Fitting a minibinder to a RES domain protein

A protein surface that mixes aromatic rings with charged side chains poses an awkward chemical problem: a binder must cover the greasy parts without leaving polar groups stranded away from water. The target here, a RES domain-containing protein from Bacteroidota, offered such a site, and the starting binder was a helical protein of 63 residues. All structures and binding outcomes below were predicted by computation, not measured.

Target sequence: MLVYRVSKTQYANDLNGTGAKLFGGRWNHIDTPCIYTAESRSLAVLEYSVNVNIEFIPRALSICIFEIDEKSVKEIKQKKLPGDWQEIPAPYSTKDFGTKLLLKGTPIIKIPSIVIKDEFNYILNPNYLDKNFKLIEIKDFVYDLRVKNK

Starting binder: SLENLSLSELYKLAKKAYKATKNPKIKKALKEILDGFDIADGASEESKKEVIRRALKLYEKYR

A model of the two together, with the target as the first chain:
Amino acid sequence: MLVYRVSKTQYANDLNGTGAKLFGGRWNHIDTPCIYTAESRSLAVLEYSVNVNIEFIPRALSICIFEIDEKSVKEIKQKKLPGDWQEIPAPYSTKDFGTKLLLKGTPIIKIPSIVIKDEFNYILNPNYLDKNFKLIEIKDFVYDLRVKNK
Amino acid sequence: SLENLSLSELYKLAKKAYKATKNPKIKKALKEILDGFDIADGASEESKKEVIRRALKLYEKYR
Repeated sequence: MLVYRVSKTQYANDLNGTGAKLFGGRWNHIDTPCIYTAESRSLAVLEYSVNVNIEFIPRALSICIFEIDEKSVKEIKQKKLPGDWQEIPAPYSTKDFGTKLLLKGTPIIKIPSIVIKDEFNYILNPNYLDKNFKLIEIKDFVYDLRVKNK
Repeated sequence: SLENLSLSELYKLAKKAYKATKNPKIKKALKEILDGFDIADGASEESKKEVIRRALKLYEKYR
């Protein structure tokens, strides 16, 4: 199946999870690399939009398309998530939860989106690149600024 | 102090340090942070602030 990530074009070929390693995310601590993707292009754009202020949107963006092995996906049912999983900013509990799964060697984690609850994000473990998922395409993406200033 | 600055203020200081540094390792580290700042990683504002504060402290120490 295909999953999608919006990325600064300069880092679109970085498959080491460097951004998540440097800054952390909802489901990973700083120093734990991973790759955040969404089930659709529109969800990937929306996830990007909620996390990036308009003044910081770079001139050159790409949509990265990954093919993932569905048999390697660990789906986390909402009842098994930390009770505070939807808090903003991201709580320590979700960072710890996702980090533990990554460190245990989980190839791909399917998590509900906090932005669109009936849609899903897929966290890719870089240790499983070219085993359980691969980057198949990078396309130029022009961000529509009307998304943020309405 | 760096602890009291907004994310925007810290980002501006990081850009200034990037242009000013004579240390190639500091320049590379600051460039990676500044270029990666707008990655859709779900990073919190506090996590971004802490990463920038750490880099600015290294800049002040090793310029």

Each candidate carried substitutions in the reference, meaning the best design so far, which was initially the starting binder.

The first candidate changed Glu32 to Lys, Phe37 to Lys and Val51 to Thr, and predicted recognition of the target deteriorated. No reliable binding pose emerged. The binder's Phe37 had rested against target Phe56, and its Val51 against target Phe23. Making both more polar may have weakened these greasy contacts, though no single substitution could be blamed.

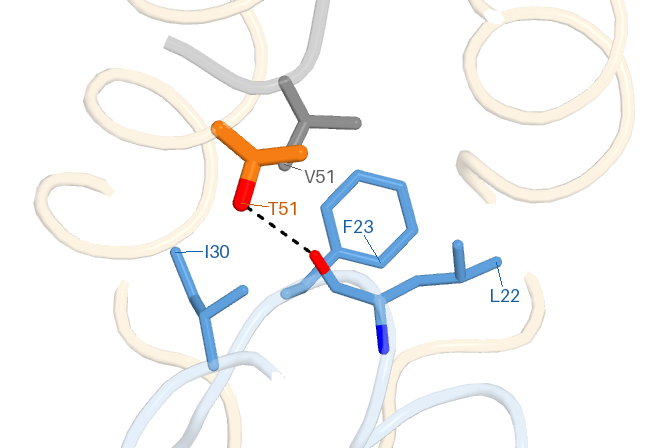
Val51 to Thr near target Leu22 and Phe23, with the old side chain gray, the new one orange and target residues blue. These views use one predicted model apiece and draw its polar contacts as dashes; the text follows the consensus of the predictions, so the two can differ.

Relative to the reference, Asp38 to Asn made an equivalent binder in the prediction. In the second helix, Asp38 had only grazed target Lys8 and Phe56. The neutral amide settled against Lys8 and neighboring contacts shuffled, suggesting that the negative charge was dispensable.

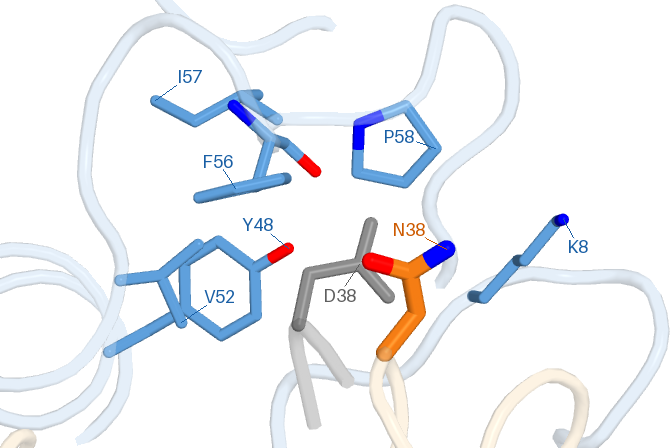
Asp38 to Asn, with target Lys8, Tyr48 and Phe56.

With Phe37 to Ser, Asp38 to Ser and Ile39 to Leu, the modelled interaction suffered. The binder could not be placed with confidence. Serine removed the ring that met target Phe56, while leucine reshaped the side chain lying against target Tyr11 and Gly19; either might have mattered.

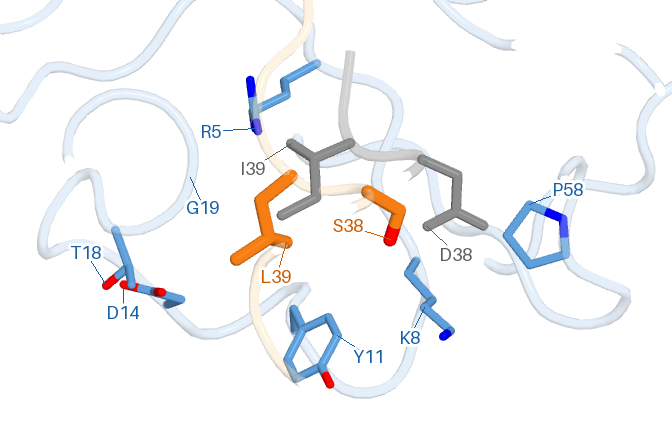
Ile39 to Leu and Asp38 to Ser, with target Lys8, Tyr11 and Gly19.

For Glu32 to Ile, predicted binding moved neither up nor down. Isoleucine made fuller contact with target Leu22 than glutamate had, but the binder's loop lost contacts at Ala40 and Asp41, perhaps offsetting any gain.

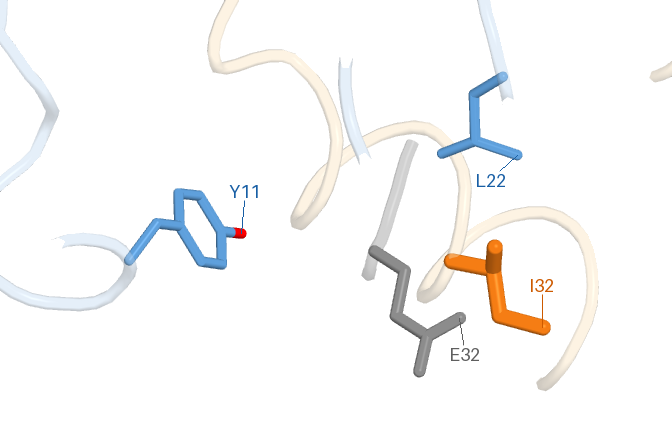
Glu32 to Ile, with target Tyr11 and Leu22.

When Glu32 to Gln, Ala43 to Val and Ser47 to Asp were combined, computed recognition continued essentially unaltered. Gln32 still only brushed target Leu22, Val43 kept alanine's contact with target Phe23, and Asp47 formed a salt bridge with target Lys95. Surface ion pairs often add little, because water already serves both charges well.

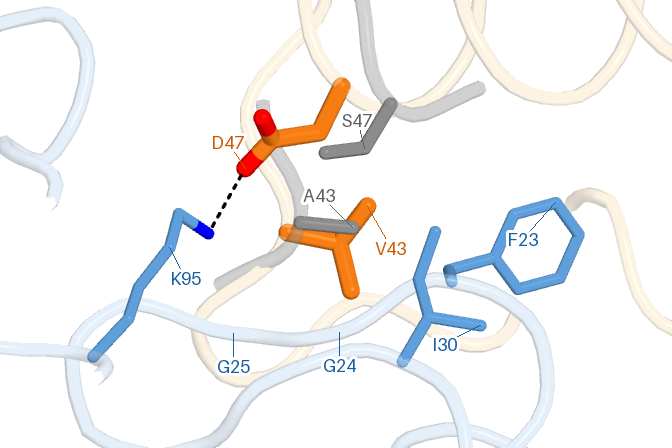
Ala43 to Val and Ser47 to Asp, with target Phe23 and Lys95.

Ser44 to Arg made the binder a poorer predicted partner than the reference. No dependable pose remained. This loop serine had made no steady contact with the target, so lost contacts did not explain the result; arginine's bulk or charge may have been unwelcome.

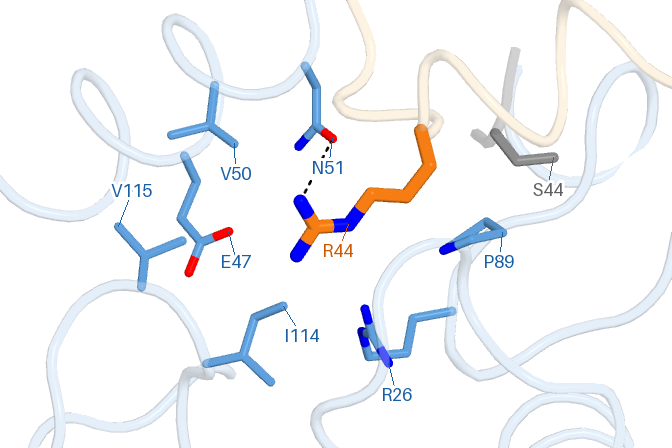
Ser44 to Arg, with target Arg26, Glu47 and Asn51.

The interaction of the variant with Leu30 to Phe, Ile39 to Ala and Lys48 to Gln was predicted to suffer. Its placement became uncertain. Leu30 had no lasting target contact, but Ile39 had covered target Tyr11 and Gly19, and Lys48 had lain against target Phe23 while hydrogen bonding to the backbone of target Asn51. Shortening either was a plausible cause.

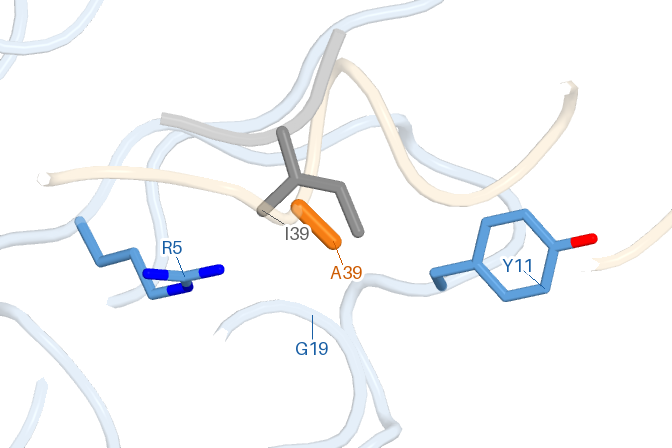
Ile39 to Ala, with target Arg5, Tyr11 and Gly19.

Ala43 to Gln left the expected binding level. Glutamine touched target Phe23 just as alanine had, so this loop position apparently had room for a longer, polar side chain without profiting from it.

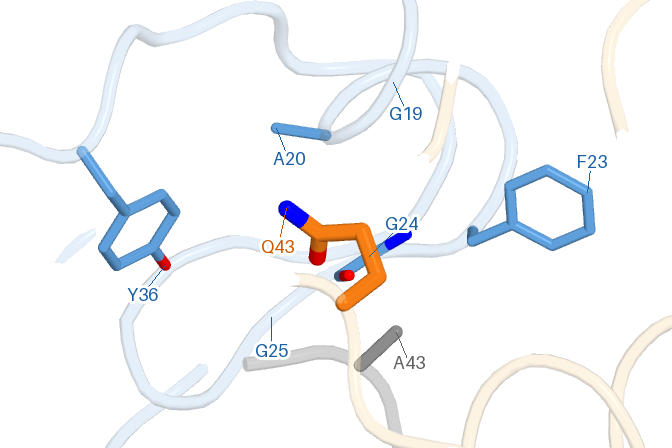
Ala43 to Gln, with target Phe23, Gly24 and Gly25.

Once Phe37 to Asn, Ala40 to Ile and Gly42 to Asp were made, predicted recognition declined. There was no trustworthy pose to inspect. The substitutions removed the ring facing target Phe56, enlarged the residue against target Tyr48, and put a charge where glycine had skimmed target Arg26 and Asn51. Their effects could not be separated.

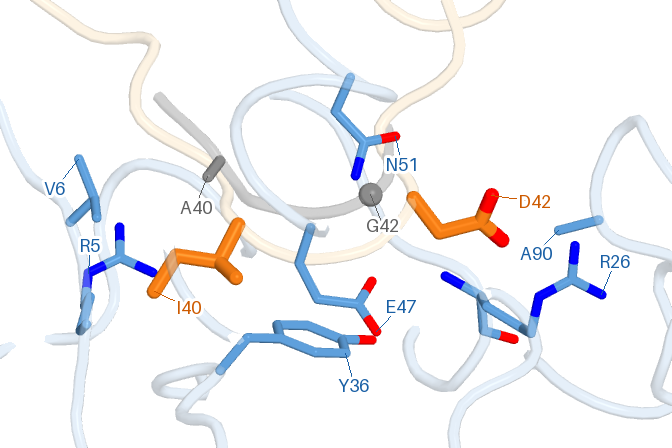
Ala40 to Ile and Gly42 to Asp, with target Arg5, Arg26 and Glu47.

Compared with the reference, Ala40 to Ile alone gave a poorer predicted binder. It too lacked a convincing pose. Alanine's methyl group had fitted against target Tyr48, and the branched isoleucine probably crowded the site or strained the loop. This substitution could have been enough to sink the previous candidate.

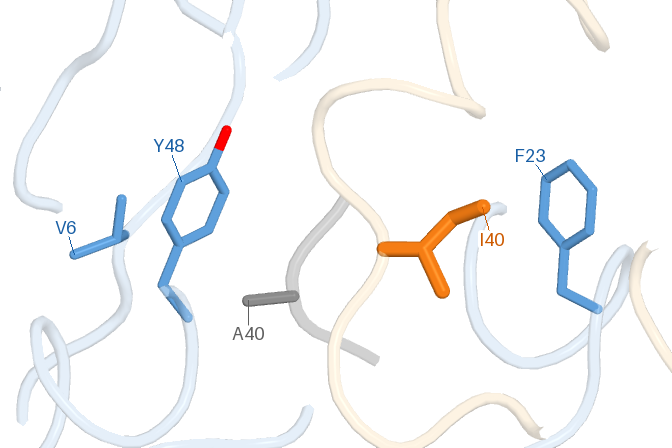
Ala40 to Ile, laid onto the reference pose, with target Val6, Phe23 and Tyr48.

The computed interaction of the Lys48 to Ser variant suffered. The binder found no settled position. Reaching from the third helix, lysine could lay its hydrocarbon stem against target Phe23 and hydrogen bond to the backbone of target Asn51. Serine was presumably too short for that double role.

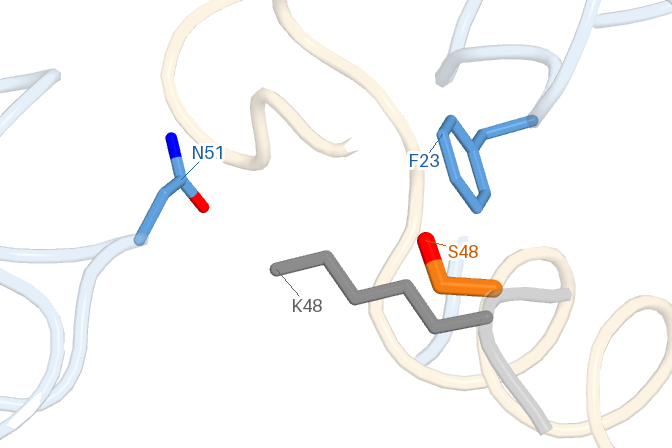
Lys48 to Ser, with target Phe23 and Asn51.

With Asp38 to Phe, predicted binding went up. Where aspartate had hardly reached the target, the ring nestled against its Lys8, Tyr11 and Phe56. Those rings and the lysine stem likely offered nonpolar surface that neither aspartate nor asparagine had covered. This candidate became the reference.

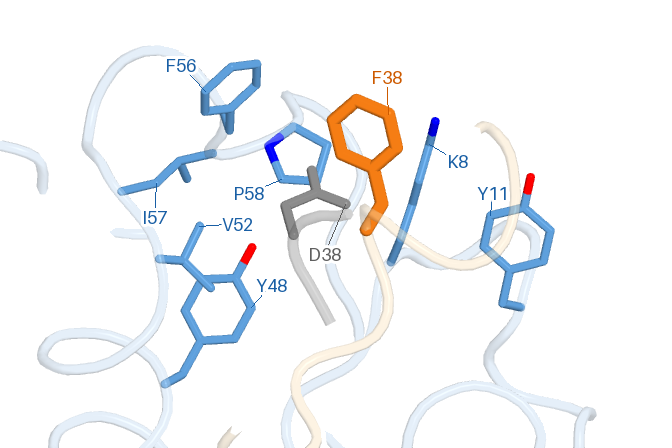
Asp38 to Phe, with target Lys8, Tyr11 and Phe56.

When Ile39 to Met followed, predicted recognition improved greatly. Isoleucine had touched target Tyr11 and Gly19; methionine kept Tyr11, extended to target Asp14 and Thr18, and made a backbone hydrogen bond to target Arg5. Its flexible, unbranched chain seemed to reach surface that isoleucine could not. The new reference carried both Phe38 and Met39.

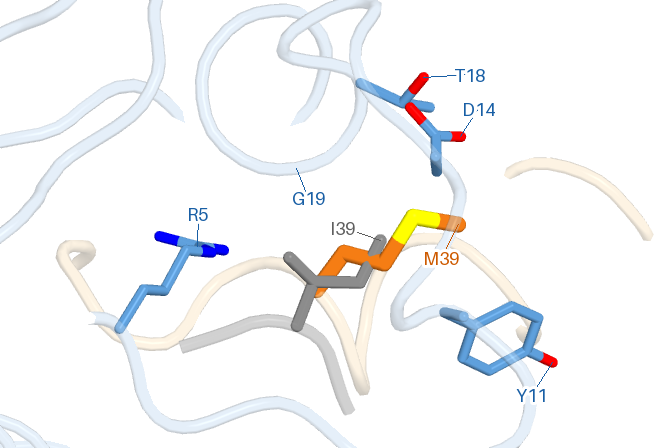
Ile39 to Met, with target Arg5, Tyr11, Asp14 and Thr18.

Against that reference, Leu7 to Ile, Phe38 to Tyr and Met39 to Val made a far poorer binder in the prediction. Ile7 still met target Phe56, but Tyr38 traded that ring for target Pro58. Val39 kept the backbone bond to target Arg5 while giving up target Tyr11, Asp14 and Thr18 for Gly19. The loss of methionine's reach was the likeliest cause, although it was not isolated.

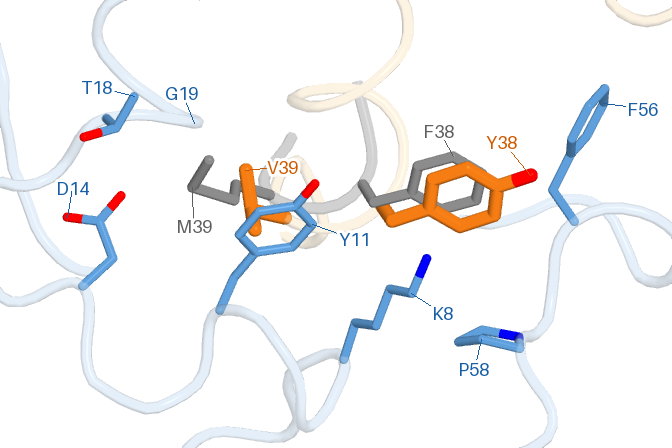
Met39 to Val and Phe38 to Tyr, with target Tyr11, Thr18, Phe56 and Pro58.

The modelled interaction benefited from Ala29 to Tyr, Gly42 to His and Glu50 to Ser. In the loop, histidine supplied a ring against target Tyr36, where glycine had offered no side chain, while the binder's Ile33 lost touch with target Phe23. Positions 29 and 50 made no steady target contact before or after. His42 was the visible explanation, but the other two could have acted through the fold. All three were carried into the reference.

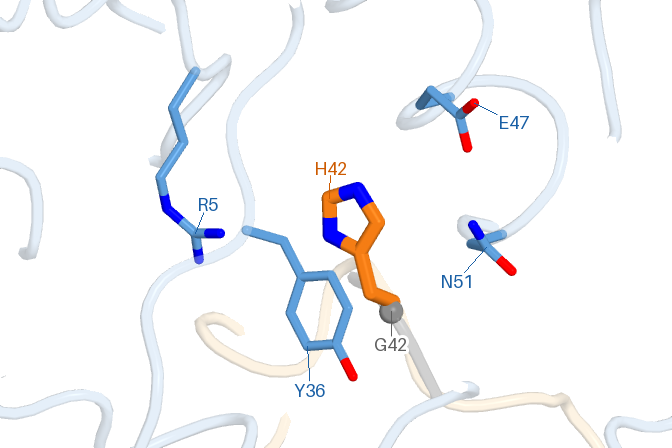
Gly42 to His, with target Arg5, Tyr36, Glu47 and Asn51.

For Gly36 to Tyr, Phe37 to Tyr and Ala43 to Leu, predicted binding fell sharply. Tyr36 on the binder reached target Tyr11, Thr18 and Leu22, and Leu43 spread from target Phe23 onto Gly24 and Gly25. However, Tyr37 kept only target Phe56, losing the Phe23 contact that phenylalanine had by then acquired, and the binder's Asp35 and Ala40 lost contacts too. The combined bulk may have pushed a close fit out of register.

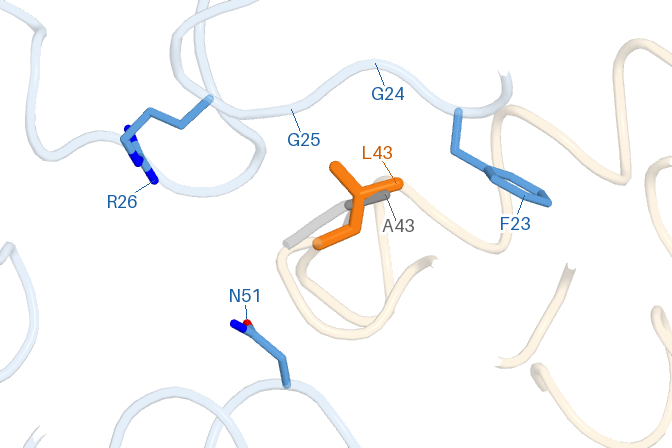
Ala43 to Leu, with target Phe23, Gly24 and Gly25.

When Phe38 was changed back to Asp, computed recognition stayed about the same. Aspartate lost target Phe56 but touched target Tyr11 and formed a salt bridge with target Lys8, while backbone hydrogen bonds from the binder's Met39 and Asp41 disappeared. The ring's earlier advantage thus seemed to depend on its surroundings, with an ion pair now serving about as well. The reference kept Phe38.

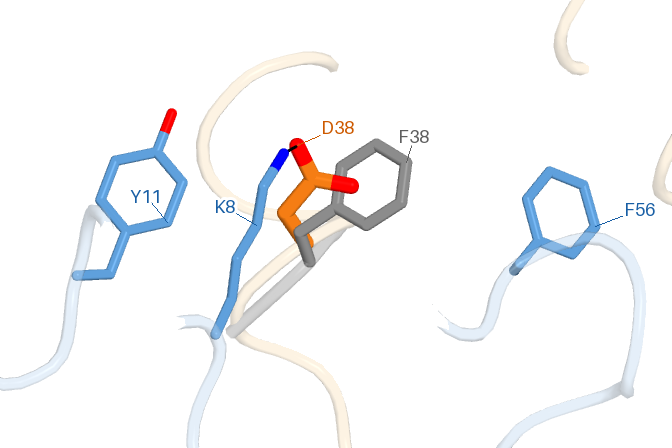
Phe38 to Asp, with target Lys8, Tyr11 and Phe56.

The best design overall therefore combined Ala29 to Tyr, Asp38 to Phe, Ile39 to Met, Gly42 to His and Glu50 to Ser. It had a confidently modelled interface and was predicted to bind far better than the start.

Final binder: SLENLSLSELYKLAKKAYKATKNPKIKKYLKEILDGFFMADHASEESKKSVIRRALKLYEKYR

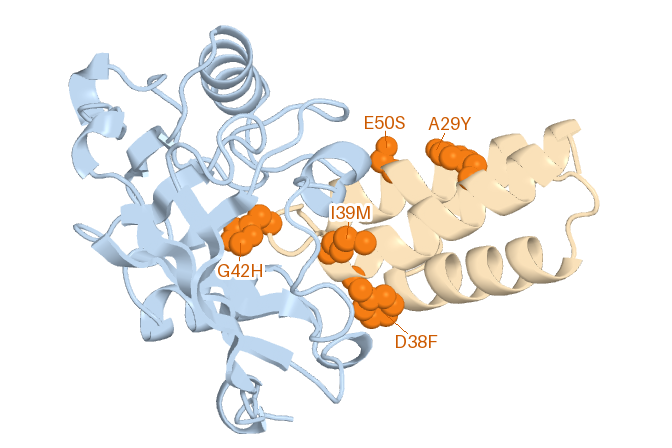
The final complex, with the target pale blue, the binder pale orange and side chains that differ from the start as orange spheres.

For this target, the predictions favored an interface centered on the end of the binder's second helix and the following loop. The clearest gain came from long, flexible Met39 reaching target Tyr11, Asp14 and Thr18. Position 38 accepted a ring or, in the improved background, an acid paired with target Lys8. Position 40 favored small alanine, and position 48 a long lysine spanning target Phe23 and Asn51. His42 against target Tyr36 looked useful but was never tested alone.

Around that core, the binder's Leu7, Tyr11 and Phe37 covered target Phe56, its Phe37, Ala43 and Val51 met target Phe23, and its Asp41 paired with target Arg5. The predictions argued against isoleucine at 40, arginine at 44 and serine at 48. Less certainly, since these came only in combinations, they disfavored replacing Phe37, shortening residue 39, or adding bulk at 36 and 43 together.